The target is acyl-coenzyme A thioesterase THEM4.

Target sequence: MPNILERLRERVPADADLQLPPPCYEEMEAEAVSFDAGAEVLVVRLPVQQRYQNPLGLMQGGFIAAAIDNTLGPLSFLVAPPSVTTQMSTQYLRPVPPSVDYIEVEGRVAERAGRQLFLEATVRLPNGKTAARAQATCQIRR

Starting minibinder: MSSDSYDAVMREIARRMKGMSKEEQIEFLENFAERFLDSSDDDDDDDDDDRYIIWALLFLLEFLLKINR

Predicted complex (target, then binder):
């Protein structure tokens, strides 16, 4: 008998372009650390990679933003109908130097208002200090 | 009407999973998915909420199984 995952896969329409894990998530070597469905909090860990570095050897802000999006995207799918991110704002508080092995991104739901989902993220260094914070707005399509 | 159905189902799933261990969450989701698939067999092609619920169940189960490794 097919297991429950096989049954679910058989019912996904063939024209659905669902890839699990998402290719961009896999490209950054992201790993889910925890998901608290009741609190609607997802924590994802991403290794700091040399190819992300700016000329000073610090993780470029654009790659920090991608790490955030690779956390908030899966979170939004887990807590709401499919949506599109329409805005993301990021504050960079501390550098992520090459001596840092990984960052952890905590994504959480801040608000729901009609067909809008407001998410927040905190990027933490292994020593517990905050490297970045973000807010995002998602528009639920249906 | 269909966004109400998806939202109601996903909120119930979240409510039930609150406070569960990861292993309890996986067992709950597997049982929920089996019941859901058994009850929704009679009309696959026209229910957007069922499609999104199936995607969410699949994604959530695969996500949780990887965490518990």
């Amino acid at each position: 008998m097919p297991n429950i995952l096989e049954r679910l896969r058989e019912r996904v329409p063939a024209d659905a372009d669902l890839q699990l894990p998402p290719p961009c998530y896999e490209e950054m070597e992201a790993e889910a650390v925890s998901f608290d469905a009741g609190a609607e909090v997802l924590v994802v860990r991403l290794p700091v990679q040399q190819r992300y570095q700016n000329p000073l050897g610090l993780m470029q802000g654009g790659f920090i933003a991608a790490a955030i999006d690779n956390t908030l995207g899966p979170l939004s799918f887990l807590v709401a109908p499919p949506s599109v991110t329409t805005q993301m704002s990021t504050q960079y508080l501390r550098p992520v130097p090459p001596s840092v092995d990984y960052i952890e991104v905590e994504g959480r739901v801040a608000e729901r208002a009609g067909r809008q989902l407001f998410l927040e993220a905190t990027v933490r260094l292994p020593n517990g200090k905050t490297a970045a914070r973000a807010q995002a707005t998602c528009q639920i399509r249906r | 009407m269909s966004s109400d159905s998806y939202d109601a189902v996903m909120r119930e799933i979240a409510r039930r999973m609150k406070g569960m261990s990861k292993e309890e969450q996986i067992e709950f989701l597997e049982n929920f998915a089996e019941r859901f698939l058994d009850s929704s067999d009679d009309d696959d092609d026209d229910d957007d909420d069922d499609r999104y619920i199936i995607w969410a169940l699949l994604f959530l189960l695969e996500f949780l199984l990887k965490i518990n490794r």

Nothing here is measured in a laboratory: all structures and outcomes are computed predictions.

## Variant 1: positions 56, 58, 67

Mutating the binder's alanine 56 to tryptophan, leucine 58 to methionine and isoleucine 67 to phenylalanine makes predicted binding much stronger than at the start. The pose shifts. Ile67 lay along target residues Ala32 to Phe35, whereas Phe67 settles among Leu20, Pro21, Pro22, Tyr25 and Pro74, a hydrophobic patch that plausibly suits a ring. Unlike alanine, Trp56 reaches target Leu78 and hydrogen-bonds to its backbone, while Met58 stays against target Leu8. No mutation can be credited alone, and all three carry forward.

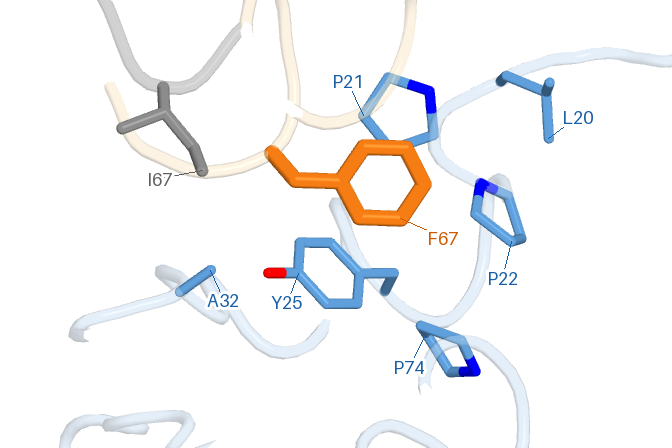
Isoleucine 67 (old, gray) to phenylalanine (new, orange), with target Leu20, Pro21, Pro22, Tyr25 and Pro74 in blue. Only one of the repeated predictions is pictured each time, with dashes for its possible hydrogen bonds; the description keeps to bonds found in a majority of the models.

## Variant 2: positions 10, 45, 69

Changing methionine 10 to arginine, aspartate 45 to proline and arginine 69 to glutamine is predicted to be advantageous. Arg10 keeps methionine's contact with target Val79 and adds a salt bridge to Glu40, which may outweigh repulsion from the target's nearby Arg112. Position 69 trades contact with target Glu31 for a backbone hydrogen bond to Ala32. Position 45 has no steady partner either way. This variant becomes the best design so far.

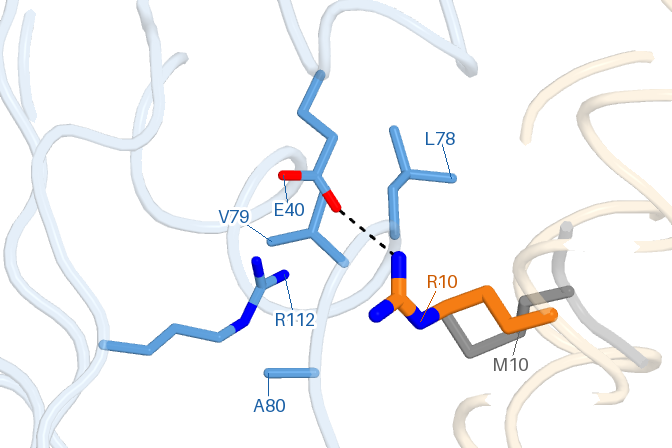
Methionine 10 to arginine, with target Glu40, Val79 and Arg112.

## Variant 3: positions 30, 43, 62

With glutamate 30 to aspartate, aspartate 43 to tyrosine and glutamate 62 to tryptophan, predicted binding is much weaker than for the best design so far. In a shifted pose, Trp62 reaches target Pro21, Pro22 and Tyr25 but gives up the salt bridge to Arg9. Asp30 pairs with target Arg7, and Tyr43 meets target Pro13. The new contacts apparently do not repay what is lost.

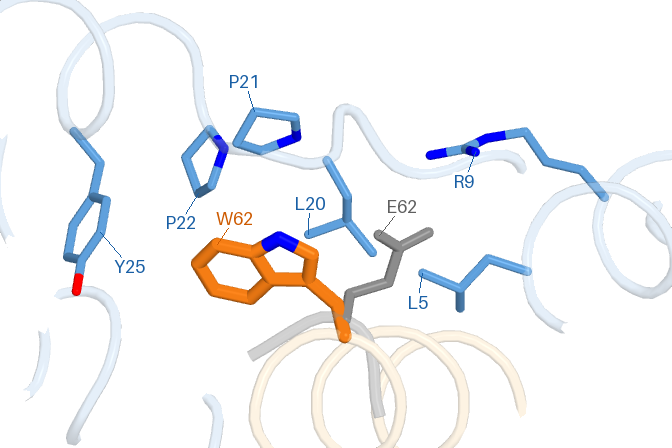
Glutamate 62 to tryptophan, with target Arg9, Pro21, Pro22 and Tyr25.

## Variant 4: positions 1, 30, 41

Methionine 1 to serine, glutamate 30 to aspartate and aspartate 41 to alanine are predicted to be tolerated. Ser1 loses methionine's contacts with target Pro81 and Ile140, suggesting these are dispensable. Asp30 still touches target Ile4, and Asp41 was hardly engaged to begin with. With no gain, the mutations are not kept.

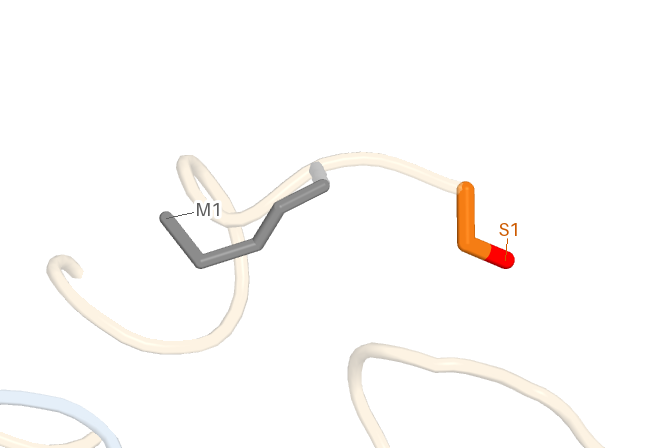
Methionine 1 to serine, with no target residue near enough to draw.

## Variant 5: positions 52, 67, 68

Mutating tyrosine 52 to alanine, phenylalanine 67 to tyrosine and asparagine 68 to glutamine leaves predicted binding about the same. Tyr67 holds target Pro21, Tyr25 and Pro74 much as phenylalanine does. Ala52 lets go of target Pro81 and Arg141, and position 68 moves from target Glu31 to Ala32. The best design so far stands.

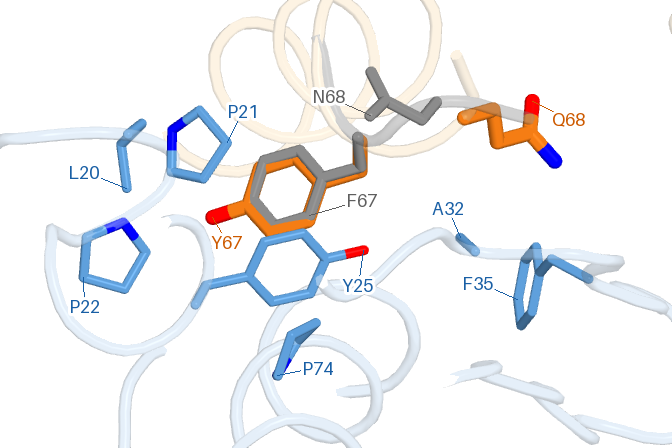
Phenylalanine 67 to tyrosine and asparagine 68 to glutamine, with target Pro21, Tyr25, Ala32 and Pro74.

## Variant 6: positions 10, 37, 38

A binder carrying arginine 10 to leucine, leucine 37 to methionine and aspartate 38 to serine is far less likely to bind, by the model. No reliable pose emerges, so the new contacts are unknown. Removing the charges that paired with target Glu40 and Arg7 is a plausible cause, though Leu37's fit against target Arg7, Leu8 and Arg11 may matter too.

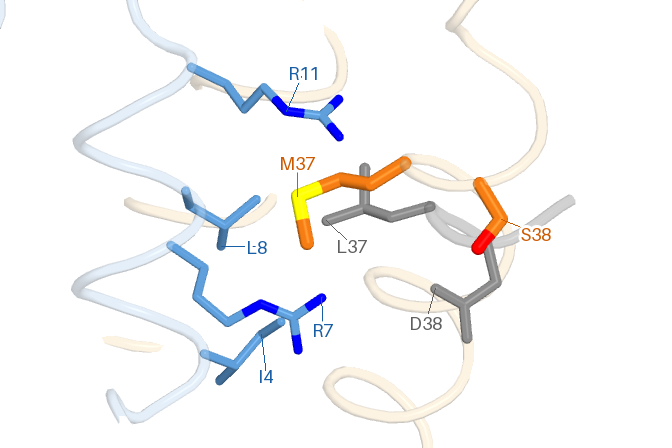
Leucine 37 to methionine and aspartate 38 to serine, with target Arg7, Leu8 and Arg11.

## Variant 7: positions 60, 63, 68

Together, leucine 60 to isoleucine, phenylalanine 63 to leucine and asparagine 68 to histidine are predicted to be very damaging. Phe63 spanned target Ala32, Phe35, Leu42 and Leu78; the smaller Leu63 touches just Tyr25 and Ala32, probably leaving that hydrophobic site underfilled. Ile60 picks up target Phe35 and Leu78, while His68 loses target Glu31.

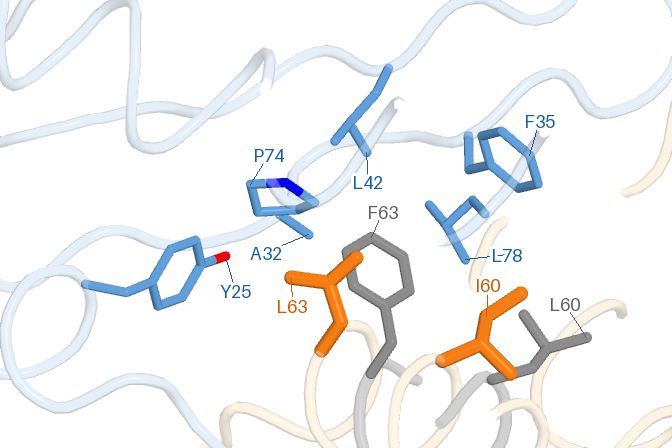
Phenylalanine 63 to leucine and leucine 60 to isoleucine, with target Phe35, Leu42 and Leu78.

## Variant 8: positions 33, 41, 66

After alanine 33 to isoleucine, aspartate 41 to proline and lysine 66 to methionine, predicted binding is far weaker. The model cannot place the binder with confidence, so explanations are tentative. Isoleucine may crowd target Ile4 and Leu8 where alanine fitted, and proline may distort the binder's second helix. Removing Lys66's charge near target Arg9 does not rescue the combination.

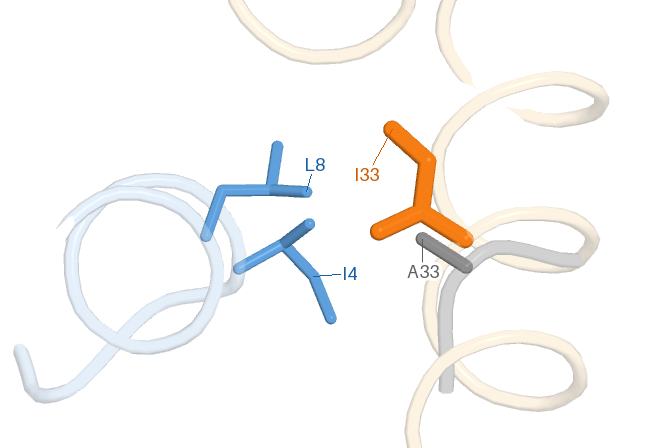
Alanine 33 to isoleucine, with target Ile4 and Leu8.

## Variant 9: positions 55, 60, 62

Changing tryptophan 55 to glutamine, leucine 60 to valine and glutamate 62 to tryptophan greatly weakens predicted binding. Trp55's broad ring covered target Val12, Leu18, Phe77 and Pro82. Of these, polar Gln55 keeps only Leu18, though it adds a hydrogen bond to the backbone of target Ala16. Trp62 again loses target Arg9, and position 60 remains marginal. Either loss could contribute.

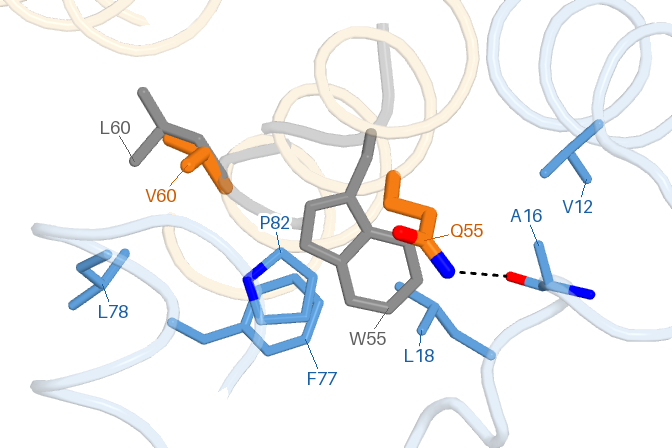
Tryptophan 55 to glutamine and leucine 60 to valine, with target Val12, Leu18, Phe77 and Leu78.

## Variant 10: positions 14, 34, 57

Alanine 14 to isoleucine, glutamate 34 to arginine and leucine 57 to tyrosine make the design much less likely to bind, by the model. Arg34 replaces a salt bridge to target Arg7 with a like charge, which probably repels. The pose shifts, position 14 moves from target Ala37 to Phe35, and Tyr57 stays on target Leu8, so added bulk may share the blame.

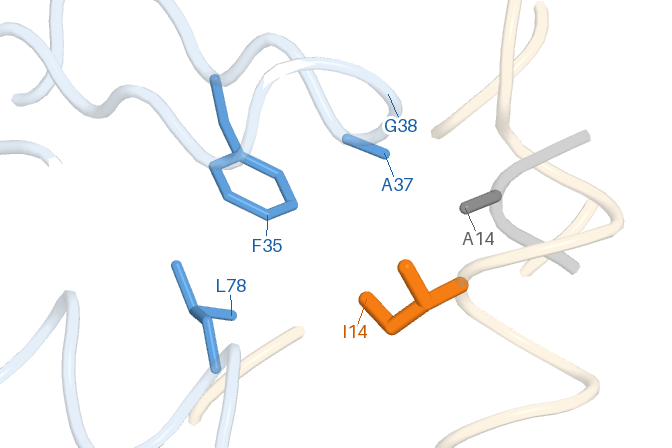
Alanine 14 to isoleucine, with target Phe35 and Ala37.

## Variant 11: positions 14, 60, 62

Mutating alanine 14 to glutamate, leucine 60 to tyrosine and glutamate 62 to arginine is predicted to be damaging. Arg62 still lies against target Leu5 and Leu20 but cannot pair with the positive Arg9, a likely cost. Glu14 retains target Ala37, and Tyr60 gains packing against target Phe35 and Leu78.

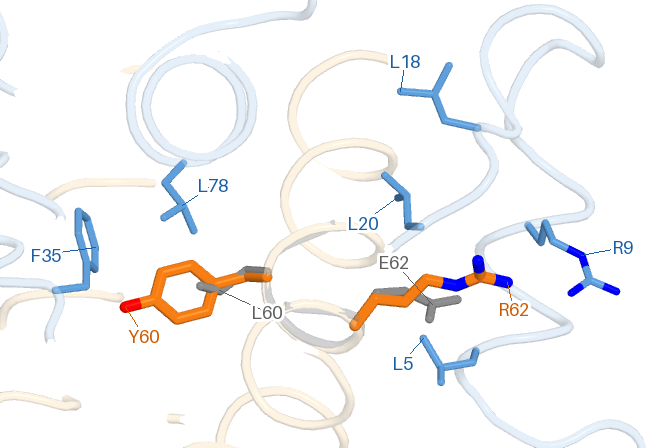
Glutamate 62 to arginine and leucine 60 to tyrosine, with target Arg9, Leu20, Phe35 and Leu78.

## Variant 12: positions 17, 51, 59

With methionine 17 to tryptophan, arginine 51 to glutamine and phenylalanine 59 to methionine, predicted binding is weaker. Met59 keeps target Leu20 and Phe77 and adds Leu18, but loses Pro74 and Leu78, suggesting that a flat ring fits here better than a flexible chain. Trp17 gains a hydrogen bond to the backbone of target Phe35, and position 51 stays peripheral.

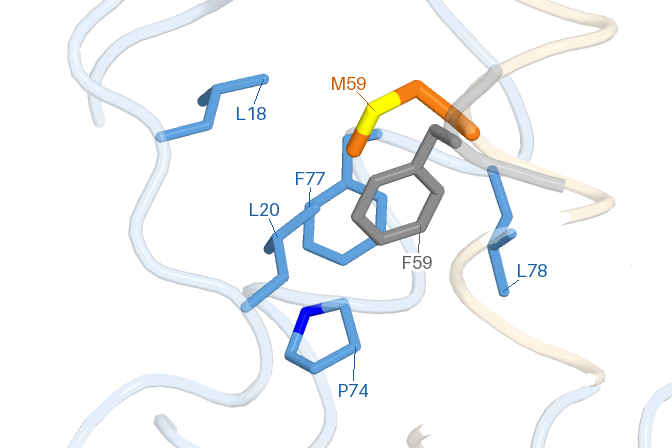
Phenylalanine 59 to methionine, with target Leu20, Pro74, Phe77 and Leu78.

## Variant 13: positions 59, 67, 68

Combining phenylalanine 59 to methionine, phenylalanine 67 to methionine and asparagine 68 to proline leaves the design less likely to bind, by the model. Met59 again misses target Pro74 and Leu78. Met67 leaves the patch around target Tyr25 for Ala32 and Ser34, losing its backbone hydrogen bonds, while Pro68 still touches target Glu31. The missing rings are plausible causes.

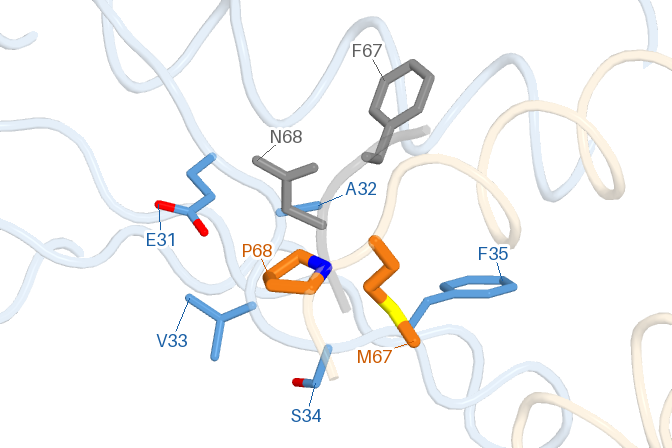
Phenylalanine 67 to methionine and asparagine 68 to proline, with target Glu31, Ala32 and Ser34.

## Variant 14: positions 40, 62, 68

Serine 40 to leucine, glutamate 62 to tryptophan and asparagine 68 to proline are predicted to be highly damaging. Leu40 touches target Arg11 but cannot hydrogen-bond as serine did, and Pro68 slips off target Glu31. Trp62 forfeits target Arg9, and the binder's Arg10 parts from target Glu40. Nonpolar contact seems a poor substitute for these polar pairings.

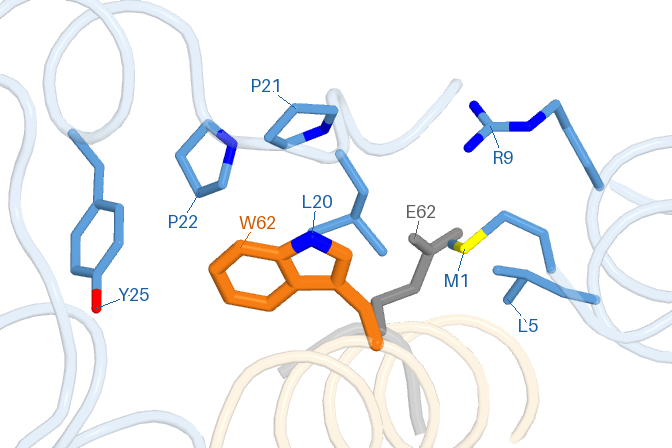
Glutamate 62 to tryptophan, with target Leu5, Arg9, Leu20 and Tyr25.

## Variant 15: positions 34, 60, 67

Changing glutamate 34 to glutamine, leucine 60 to arginine and phenylalanine 67 to tryptophan is predicted to be roughly neutral. Trp67 covers the same target patch as phenylalanine, supporting a general preference for aromatics. Gln34 replaces the salt bridge to target Arg7 with a hydrogen bond, and Arg60 touches target Phe35. None is carried forward.

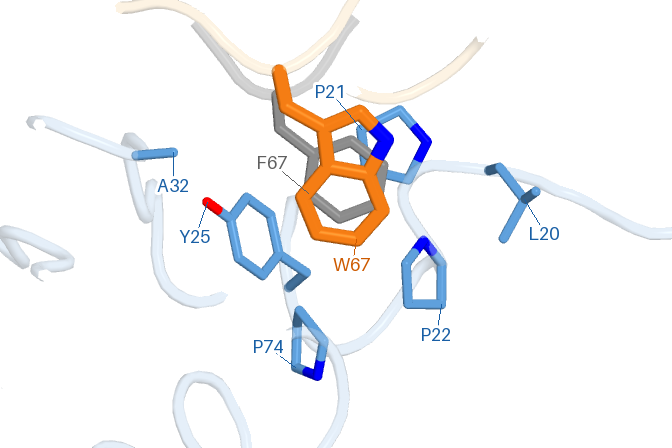
Phenylalanine 67 to tryptophan, with target Leu20, Pro21, Pro22, Tyr25 and Pro74.

## Variant 16: positions 34, 67, 68

Glutamate 34 to aspartate, phenylalanine 67 to methionine and asparagine 68 to proline give much weaker predicted binding. Asp34 preserves the bridge to target Arg7, and Pro68 keeps target Glu31. Met67, however, again leaves the patch around target Tyr25, and the binder's Phe63 loses target Phe35, pointing to poorer packing near the binder's tail.

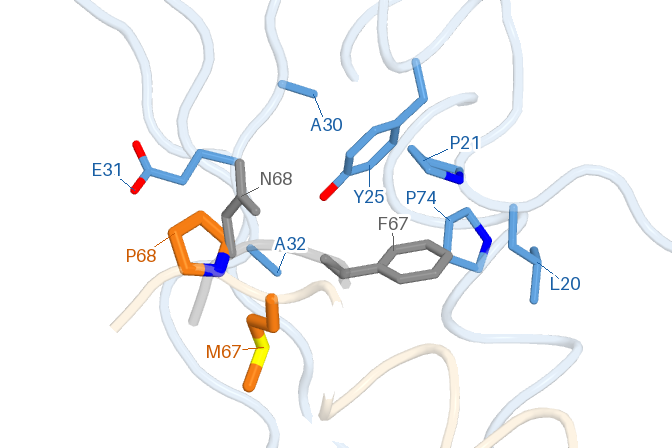
Phenylalanine 67 to methionine and asparagine 68 to proline, with target Tyr25, Glu31, Ala32 and Pro74.

## Variant 17: positions 62, 67, 69

With glutamate 62 to phenylalanine, phenylalanine 67 to methionine and glutamine 69 to arginine, the model finds binding far less likely. Phe62 loses target Leu5 and Arg9, Met67 moves to the target strand where the starting isoleucine lay, and Arg69 drops the backbone hydrogen bond to target Ala32. These costs cannot be separated.

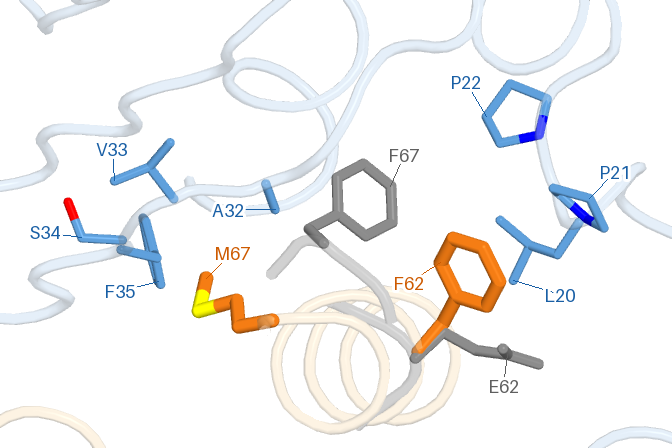
Phenylalanine 67 to methionine and glutamate 62 to phenylalanine, with target Leu20, Pro21, Ala32 and Phe35.

## Variant 18: positions 14, 52, 62

Mutating alanine 14 to serine, tyrosine 52 to serine and glutamate 62 to aspartate is predicted to be very damaging. Both serines lose touch with the target, although removing Tyr52 was tolerated in variant 5. The shorter Asp62 keeps the salt bridge to target Arg9 but loses Leu20, as does the binder's Phe67. Reach may matter alongside charge, but the contacts do not fully explain so large a drop.

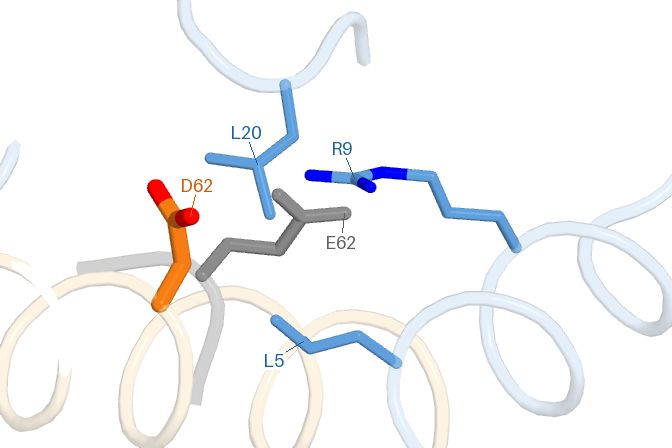
Glutamate 62 to aspartate, with target Leu5, Arg9 and Leu20.

## The final design

The best design overall is variant 2, with much stronger predicted binding than the start. It carries Trp56, Met58 and Phe67 from variant 1, plus Arg10, Pro45 and Gln69.

Final sequence: MSSDSYDAVRREIARRMKGMSKEEQIEFLENFAERFLDSSDDDDPDDDDDRYIIWWLMFLLEFLLKFNQ

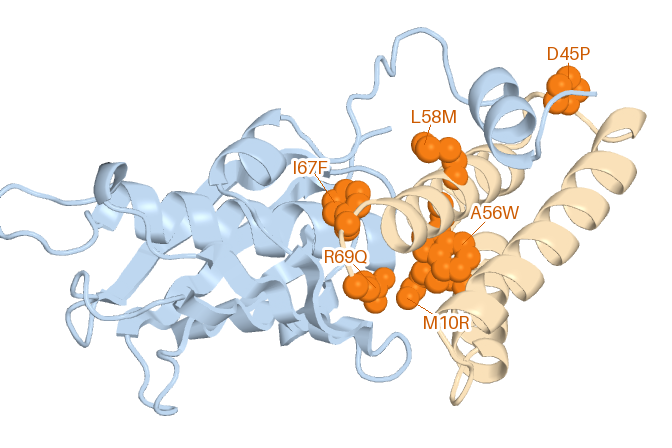
The final complex, with the target pale blue, the binder pale orange and side chains that differ from the start as orange spheres.

## What the predictions favor

Since mutations come in groups, each preference is an inference. The predictions favor aromatic side chains along the binder's third helix and tail: Trp55 across target Val12, Leu18 and Phe77, Trp56 on target Leu78, Phe59 against target Pro74 and Leu78, and Phe63 against target Phe35 and Leu42. At binder position 67, phenylalanine, tyrosine and tryptophan all appear to suit the proline-rich patch around target Tyr25.

Around this core, they favor polar partners for the target's charges. Glu62 pairs with target Arg9 while reaching Leu20, and every variant replacing it has weaker predicted binding. Asp38 and Glu34 face target Arg7, with glutamine tolerated at 34; Ser40 meets target Arg11, and Arg10 meets target Glu40. Binder positions 1 and 60 look more forgiving.

The predictions argue against replacing the rings at 55, 59, 63 or 67 with nonaromatic side chains, placing positive charge opposite target Arg7 or Arg9, and trading polar pairings for hydrophobic bulk.